Engineer: The target is a bacterial DUF2750 domain-containing protein: MQVSPVYKPISKDLFLKVGLFKSMMYCGVLWGLYKDGWAMSRHQDDPIFPFWLSAAHAERYVKAYWPNYTVRKIDPKDFNNALLPTLQRLNVIPALYTAKGLKVKLTALQMSQFFFSSQTLHFI

The starting binder is a nanobody: QVQLQESGGGLVQPGGSLRLSCAASGRTFSNTGLGWFRQAPGKGREFVASISYNGRNTDYTDSVKGRFTISRDNAKNTMYLQMNNLKPEDTATYYCARNDFPFYGRYPEDYQHWGQGTQVTVSS

Predicted structure:
Amino acid sequence: MQVSPVYKPISKDLFLKVGLFKSMMYCGVLWGLYKDGWAMSRHQDDPIFPFWLSAAHAERYVKAYWPNYTVRKIDPKDFNNALLPTLQRLNVIPALYTAKGLKVKLTALQMSQFFFSSQTLHFI
Amino acid sequence: QVQLQESGGGLVQPGGSLRLSCAASGRTFSNTGLGWFRQAPGKGREFVASISYNGRNTDYTDSVKGRFTISRDNAKNTMYLQMNNLKPEDTATYYCARNDFPFYGRYPEDYQHWGQGTQVTVSS
């Protein structure tokens, strides 16, 4: 086996989502759900770590689906530098949610590469 | 697997000081949150202090604020609790704990790995 290329082809849908959310993820504040531990769930049998770009969206979601959880802030630098490596080690998939539900589901490595890399993504 | 070993406990007079150490084995120490808990006879396990993976965020129970300082040395895989101005009510078995996630936390459920404990006795 050999080193994979820095960029792999991604779907048009994912490319548009990266373009839409990258600056908010890189420069903003991230939010998870918390009650005596961080909220995790399943999507299509994958264990996921749900997170939001908006506290208001996260709070609306917790009121509907996760009673007694609170919304807890995650610094984007800590997210990329420590949480994503942890999720990768635990085989848990980071999943970006919006007001309408799950929007981006990528491996921890892909999440770091697509949203926290300073390199311009190339899509062919 | 992760193993944690506390040291530095002992007998001290009120107003005295002790420094507890928690040595960790295993990988990813620098990517985990850490905490100190204590348990006096006849009581449940009580949160004392916690620290994030990079040491920048700390939390303390109110009764120890200003007297206890949590710190970590990631190069040595060691966490510390400096305890000053000790009081008889600080008498307990002190446990170090490790969170797989890189964040601080107040609840025992935040922590997946626990040391065996070290006794601190403050006698008047």

How does it sit?

Analyst: Numbering runs sequentially along each chain, with no antibody scheme. In the binder's CDR3, Phe101, Pro102 and Phe103 cover a hydrophobic target patch that includes Trp38, Phe49, Ile74 and Leu83, while Tyr107, Glu109 and Asp110 lie by target Tyr34 and Asp36. From CDR1 and CDR2, Asn31 and Tyr53 hydrogen-bond to a helical stretch, at target Thr86 and Asp78 respectively. All structures and binding changes here are a model's computed assessment of each mutant's interface, not measurements.

Engineer: Predict the consequence of Phe101→His for target engagement.

Analyst: Probably much weaker engagement, so the parent stays. Phe101 rests against target Trp38, Phe49, Leu83, Leu87 and Leu90, whereas the mutant has no reliable pose. Histidine's smaller, polar ring presumably suits these oily surroundings poorly.

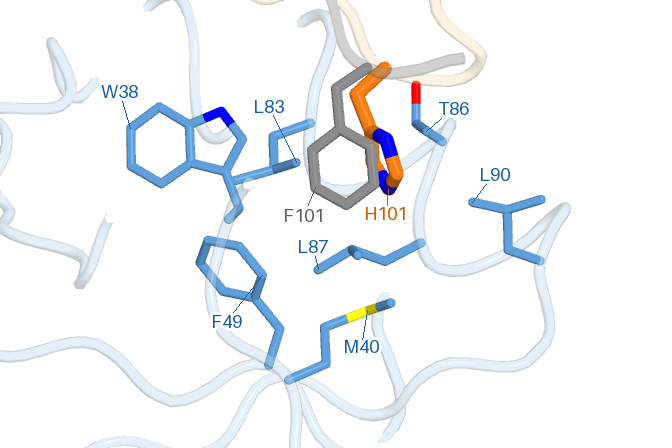
Phe101→His overlaid on the parent's pose near target Trp38, Phe49 and Leu83, with the old side chain gray, the new one orange and target residues blue. Each close-up shows one of several predicted models, with close polar atoms joined by dashes; the text follows the consensus of the predictions, so the two can differ.

Engineer: Is the Ser52→Asn/Tyr107→Asn/Pro108→Glu/Glu109→Gln mutant predicted to bind less well than the parent?

Analyst: No, it is predicted to bind better and becomes the parent. Tyr107 lay against target Tyr34 and Asp36; Asn107 hydrogen-bonds to both. Glu109 put a negative charge beside target Asp36, where neutral Gln109 now packs. In CDR2, Asn52 newly grazes target Asp78, and position 108 has no steady contact either way. Relieved repulsion and new hydrogen bonds plausibly help, though no replacement can be credited alone.

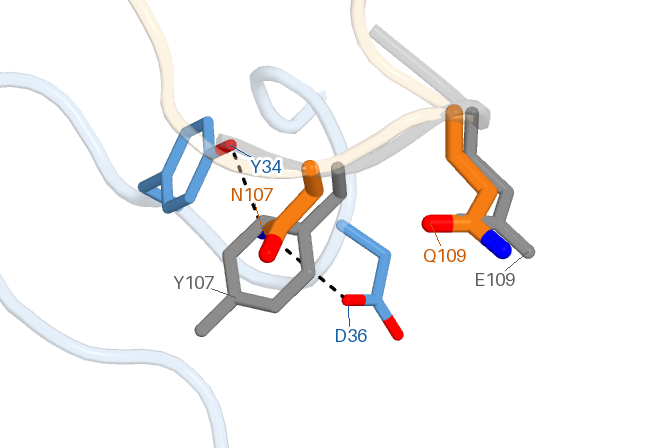
Tyr107→Asn and Glu109→Gln beside target Tyr34 and Asp36.

Engineer: Would one expect the Phe101→Met mutant to bind less well than the parent?

Analyst: Yes, weaker binding is predicted, and the parent stays. Methionine keeps contact with target Trp38, Phe49 and Leu83, trading Leu87 for Met40. It is hydrophobic, but a flexible chain probably fills this space less well than a flat aromatic ring.

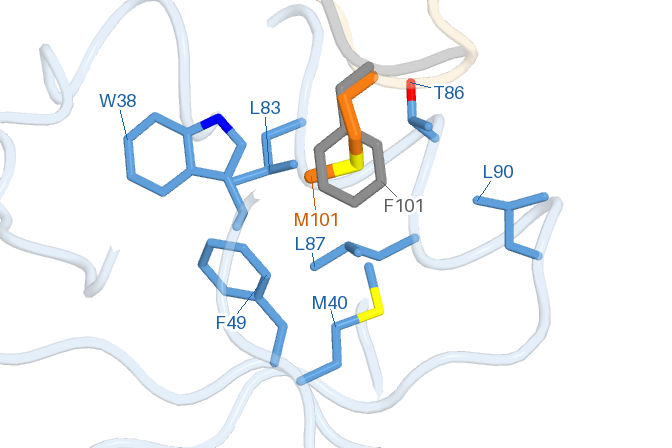
Phe101→Met among target Trp38, Met40, Phe49, Leu83 and Leu87.

Engineer: What should Tyr104→Gln do to engagement?

Analyst: Probably strengthen it, and this mutant is the new parent. The CDR3 residue Tyr104 made a backbone hydrogen bond to target Arg72, which Gln104 only brushes. These contacts do not explain the gain.

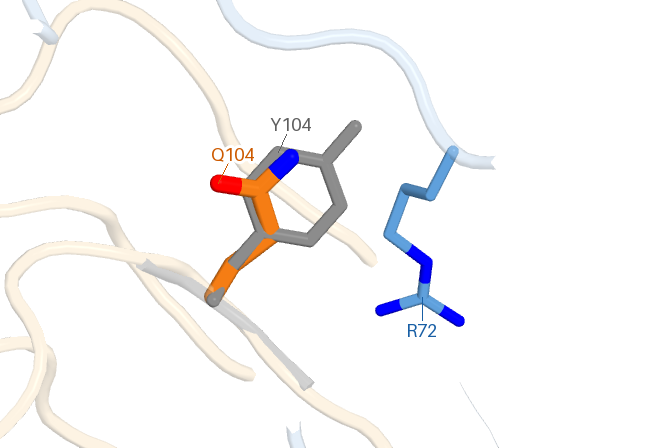
Tyr104→Gln beside target Arg72.

Engineer: Does Phe101→Gly bind less well in the model?

Analyst: Yes, far less well in the model, so it is dropped. The ring lay against target Trp38, Phe49 and Leu83, and without it no dependable pose emerges. Glycine likely leaves the hydrophobic patch unfilled and loosens the loop.

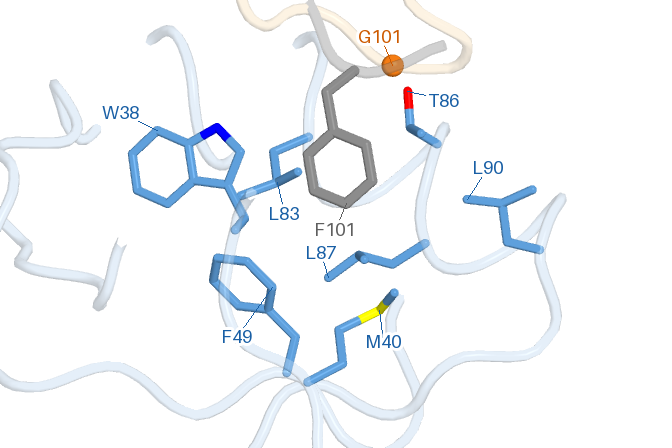
Phe101→Gly overlaid on the parent's pose near target Trp38, Phe49 and Leu83.

Engineer: Would one expect Thr32→Val/Gly105→Lys to weaken binding?

Analyst: No; one would expect better binding, and both carry forward. Position 32 in CDR1 has no steady contact before or after. Lys105 lightly touches target Tyr34, Asp36 and Gly37, where glycine made no lasting contact, and its positive charge may suit the aspartate.

Elsewhere, binder Asn54 and Asp59 gain hydrogen bonds to target Asp78 and Tyr34 respectively, and Asn31 settles against target Ala82. Binder Thr28, Phe101 and Pro102 lose target Arg89, Phe49 and Leu83, in that order. The benefit may come from this wider resettling.

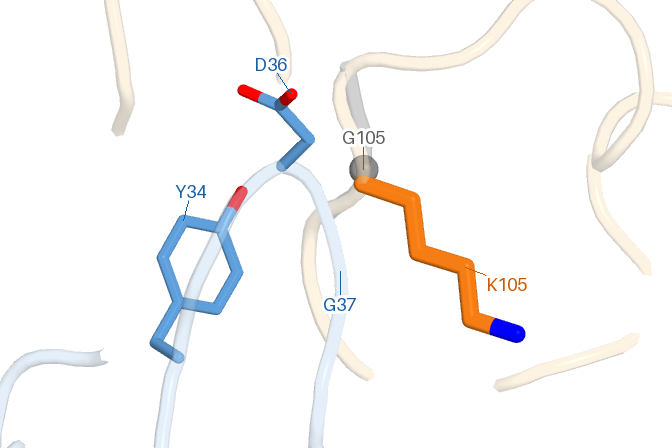
Gly105→Lys near target Tyr34, Asp36 and Gly37, with the old binder overlaid on the new pose.

Engineer: Predict the effect of Tyr53→Ser/Arg56→Gln/Asp100→Glu/Arg106→Leu.

Analyst: Probably far weaker engagement, leaving the parent in place. Tyr53 hydrogen-bonded to target Asp78 and leaned on Ala82, while Arg56 formed salt bridges with target Asp75 and Asp78. Asp100 and Arg106 made backbone hydrogen bonds to target Arg89 and Asp36 respectively. The mutant has no trustworthy pose. Removing two positive charges near aspartates could be costly, but the four effects cannot be separated.

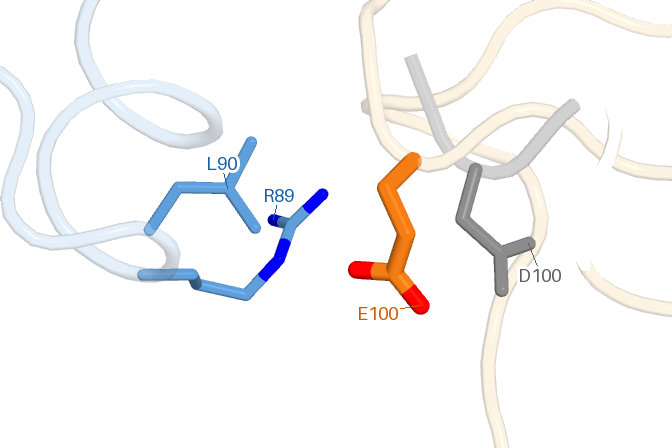
Asp100→Glu near target Arg89 and Leu90.

Engineer: Is Asn31→Gly/Tyr53→Phe/Asp100→Asn/Phe101→His predicted to bind less well?

Analyst: Yes, much weaker binding is predicted, and none of the four is kept. The model cannot place this mutant with confidence. Gone are the side chain of Asn31, which bonded to target Thr86, and the hydroxyl of Tyr53, the likely partner of target Asp78. Asp100 bonded to target Arg89 through its backbone. Phe101 lay on target Met40, Leu83 and Thr86, and histidine there was already damaging alone, so it may be enough to explain this.

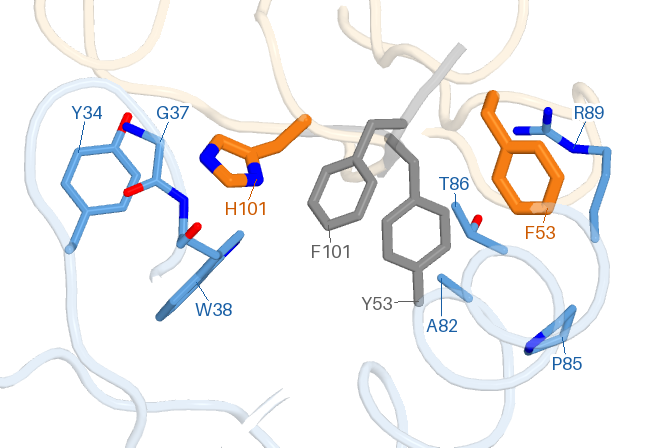
Phe101→His and Tyr53→Phe, with target Tyr34, Trp38, Ala82, Thr86 and Arg89.

Engineer: Is the Asn57→Trp mutant expected to bind less well than the parent?

Analyst: Yes, far weaker binding is predicted, so the parent stays. Asn57 in CDR2 just grazed target Asp78. Trp57 hydrogen-bonds to it and lies against target Lys73, while binder Lys105 packs against target Gly37. The added contacts do not account for the loss, although a bulky ring may sit awkwardly on this charged surface.

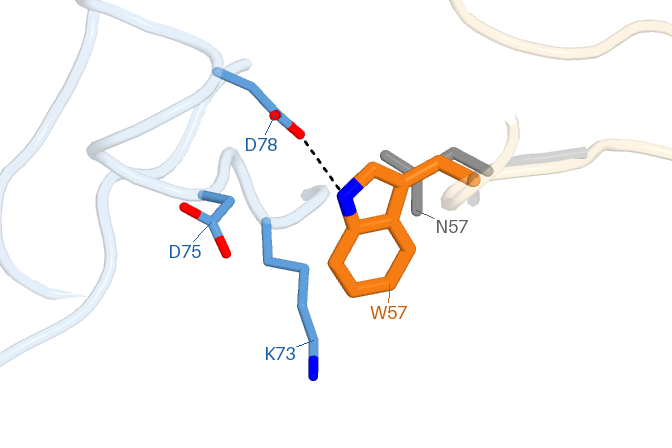
Asn57→Trp near target Lys73, Asp75 and Asp78.

Engineer: What is the likely consequence of Arg56→Ile/Asp59→Tyr/Pro102→Leu/Arg106→Lys?

Analyst: Probably much weaker engagement, and the mutant is set aside with no convincing pose. Isoleucine cannot make Arg56's salt bridges to target Asp75 and Asp78. Asp59 bonded to target Tyr34 and paired with Arg72, and tyrosine lacks its charge. Pro102 sat on target Ala82 and Thr86, and Arg106 on target Asp36. Lysine keeps the charge at 106, but that does not rescue the combination.

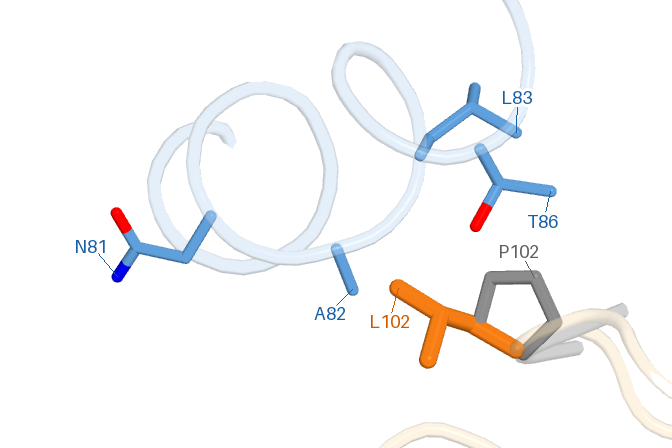
Pro102→Leu overlaid on the parent's pose near target Ala82, Leu83 and Thr86.

Engineer: Does the model have Arg56→Tyr/Asp59→Glu/Pro102→Gln/Arg106→Leu binding less well?

Analyst: Yes, far less well by prediction, again without a settled pose, and the parent stays. Glutamate preserves the charge facing target Arg72, but both arginines near target aspartates are gone, as is the proline against the target helix. Lost charge pairing and a more flexible CDR3 are both plausible causes.

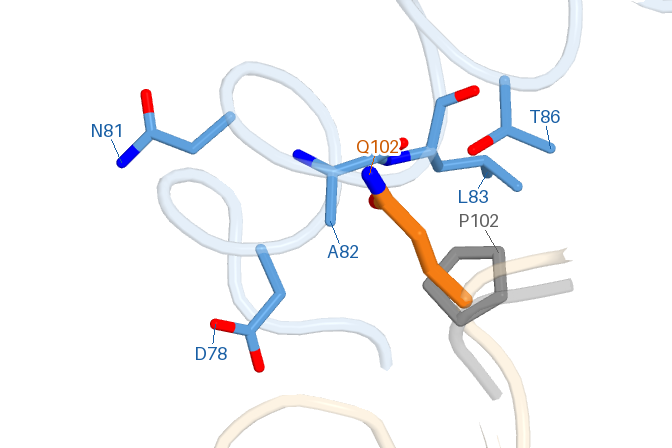
Pro102→Gln overlaid on the parent's pose near target Asp78, Ala82 and Thr86.

Engineer: Would one expect Asn54→Lys/Asp59→Thr/Phe101→Met/Phe103→Leu to bind less well?

Analyst: Yes, much weaker binding is expected, and nothing carries forward. Asn54 bonded to target Asp78, and Asp59 to target Tyr34 and Arg72. Phe101 covered target Met40, Leu83 and Thr86, and Phe103 covered target Trp38, Ile74, Asp78 and Leu83. No reliable pose remains. Methionine at 101 already hurt alone, and losing both rings may compound that.

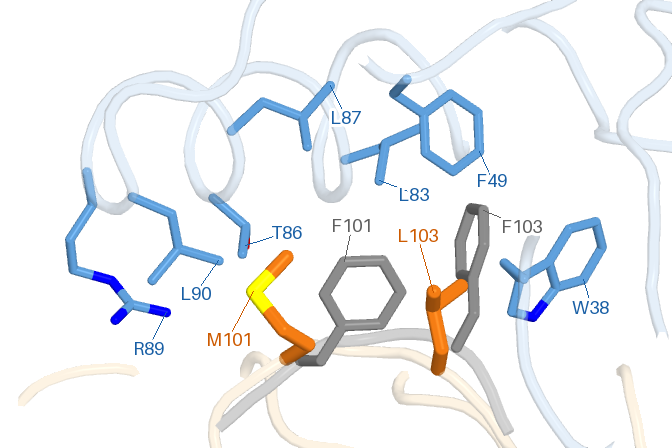
Phe101→Met and Phe103→Leu overlaid on the parent's pose near target Trp38, Phe49 and Leu83.

Engineer: Predict the consequence of Gly33→Ala/Gln104→Val/Asn107→Arg/Glu108→Ala.

Analyst: Probably little change in engagement, so the parent is retained. Val104 keeps the backbone hydrogen bond that Gln104 now makes to target Trp38. Arg107 packs against target Asp36, which Asn107 was only skimming, and positions 33 and 108 stay out of steady contact. Binder Phe101 and Pro102 regain target Phe49 and Leu83 respectively, while Asp59 loses its salt bridge to target Arg72. Gains and losses may cancel.

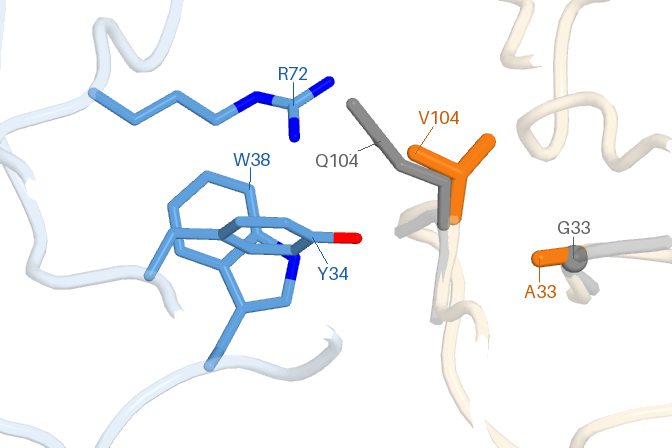
Gln104→Val and Gly33→Ala, with target Tyr34, Trp38 and Arg72.

Engineer: Is Gln104→Tyr predicted to bind less well than the parent?

Analyst: No, it is predicted to bind better and becomes the parent. Tyrosine keeps the backbone bond to target Trp38, adds packing against target Tyr34 and Trp38, and hydrogen-bonds to target Arg72, although binder Asp59 loses its salt bridge there. This reverses the earlier replacement. The interface has since shifted, which apparently lets the ring reach aromatic partners it previously missed.

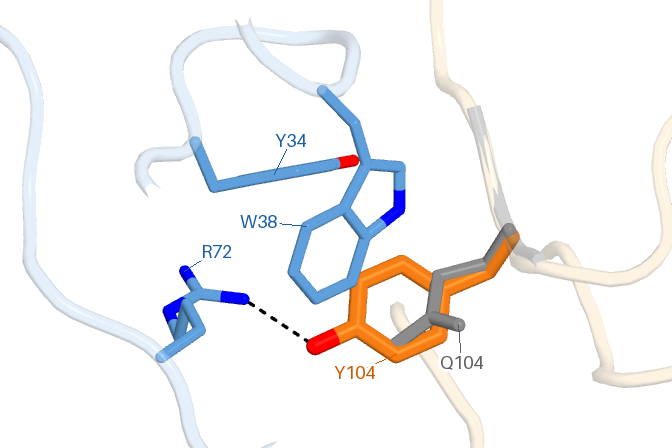
Gln104→Tyr among target Tyr34, Trp38 and Arg72.

Engineer: Would one expect the Asn31→Phe/Tyr104→Arg mutant to bind less well?

Analyst: Yes, far weaker binding is predicted, with no credible pose, and the parent stays. Asn31 only skimmed target Asn81, Ala82 and Thr86, where phenylalanine might crowd the helix. Arginine gives up Tyr104's ring contacts and could bring a like charge near target Arg72. Either might be responsible.

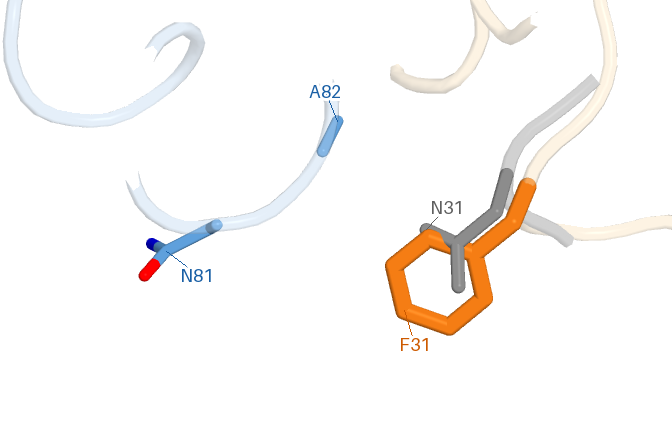
Asn31→Phe overlaid on the parent's pose near target Asn81 and Ala82.

Engineer: How should Asp59→Asn/Pro102→Leu/Phe103→Leu/Tyr104→Arg affect engagement?

Analyst: It probably weakens it greatly, so the mutant is dropped. Asp59 bonded to target Tyr34, while binder residues 102 to 104 spanned target Ala82, Leu83, Ile74 and Trp38. The mutant's placement is uncertain. Leucines preserve hydrophobicity, but perhaps not the shape that a proline and two aromatic rings provide.

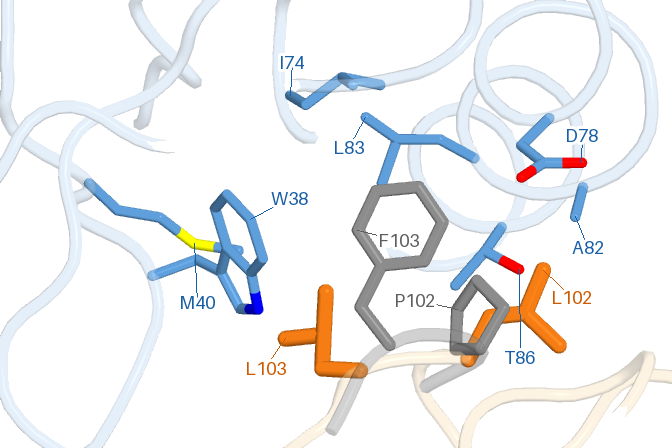
Phe103→Leu and Pro102→Leu overlaid on the parent's pose near target Trp38, Ile74, Ala82 and Leu83.

Engineer: Is Asp59→Gln/Phe103→Tyr/Tyr104→Asp/Arg106→His predicted to bind less well?

Analyst: Yes, far less well in the prediction, and the parent stays. No dependable pose is found. Tyr103 would bring a hydroxyl into the largely hydrophobic spot by target Ile74 and Leu83, and Asp104 has no ring to lay against target Tyr34 and Trp38. Asp59's bond to target Tyr34 and Arg106's contact with target Asp36 are also at risk, so the cause is unresolved.

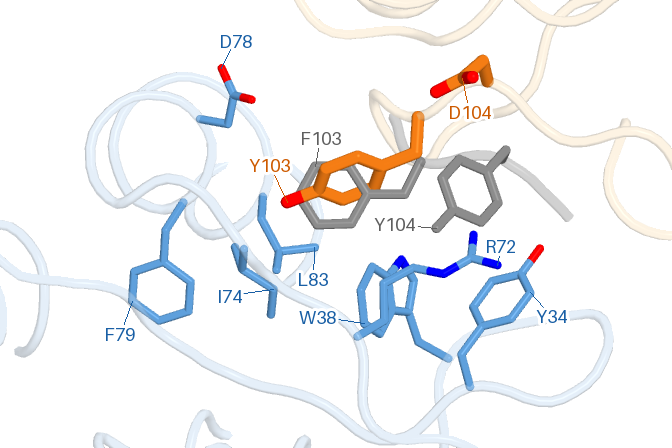
Phe103→Tyr and Tyr104→Asp, with target Tyr34, Trp38, Arg72, Ile74 and Leu83.

Engineer: Which design comes out best overall?

Analyst: The one carrying Thr32→Val/Ser52→Asn/Gly105→Lys/Tyr107→Asn/Pro108→Glu/Glu109→Gln, with Tyr104 restored. It has a confidently modelled interface and is predicted to bind far better than the start: QVQLQESGGGLVQPGGSLRLSCAASGRTFSNVGLGWFRQAPGKGREFVASINYNGRNTDYTDSVKGRFTISRDNAKNTMYLQMNNLKPEDTATYYCARNDFPFYKRNEQDYQHWGQGTQVTVSS

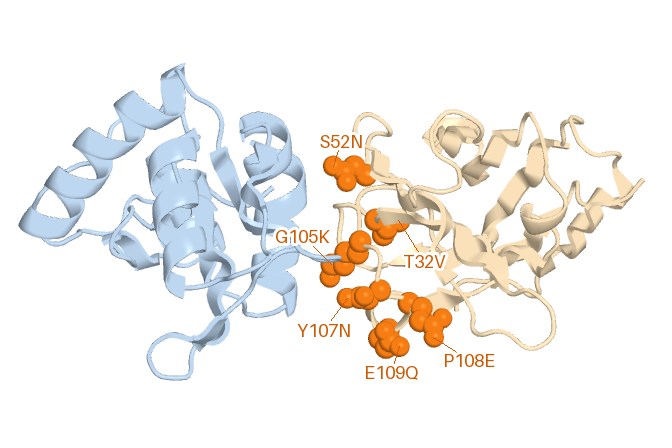
The final complex, with the target pale blue, the binder pale orange and side chains that differ from the start as orange spheres.

Engineer: What does this target want from a binder?

Analyst: The predictions favor a hydrophobic CDR3 core over target Trp38, Met40, Ile74 and Leu83. Binder position 101 prefers phenylalanine to methionine and, by a wide margin, to histidine or glycine. Pro102 and Phe103 complete that core, and tyrosine suits 104 once it can reach target Tyr34 and Trp38.

Around the core, they favor polar partners: binder Tyr53 and Asn54 for target Asp78, Asp59 for target Tyr34, and the backbones of Asp100 and Arg106 for target Arg89 and Asp36. Neutral or positive side chains seem to suit the area around target Asp36. Most of these preferences rest on combined replacements and are less certain than those at 101 and 104.

The predictions argue against tryptophan at binder position 57 and against changing several contacting core residues at once. More tentatively, they discourage an acid beside target Asp36 and the removal of Arg56 or Arg106.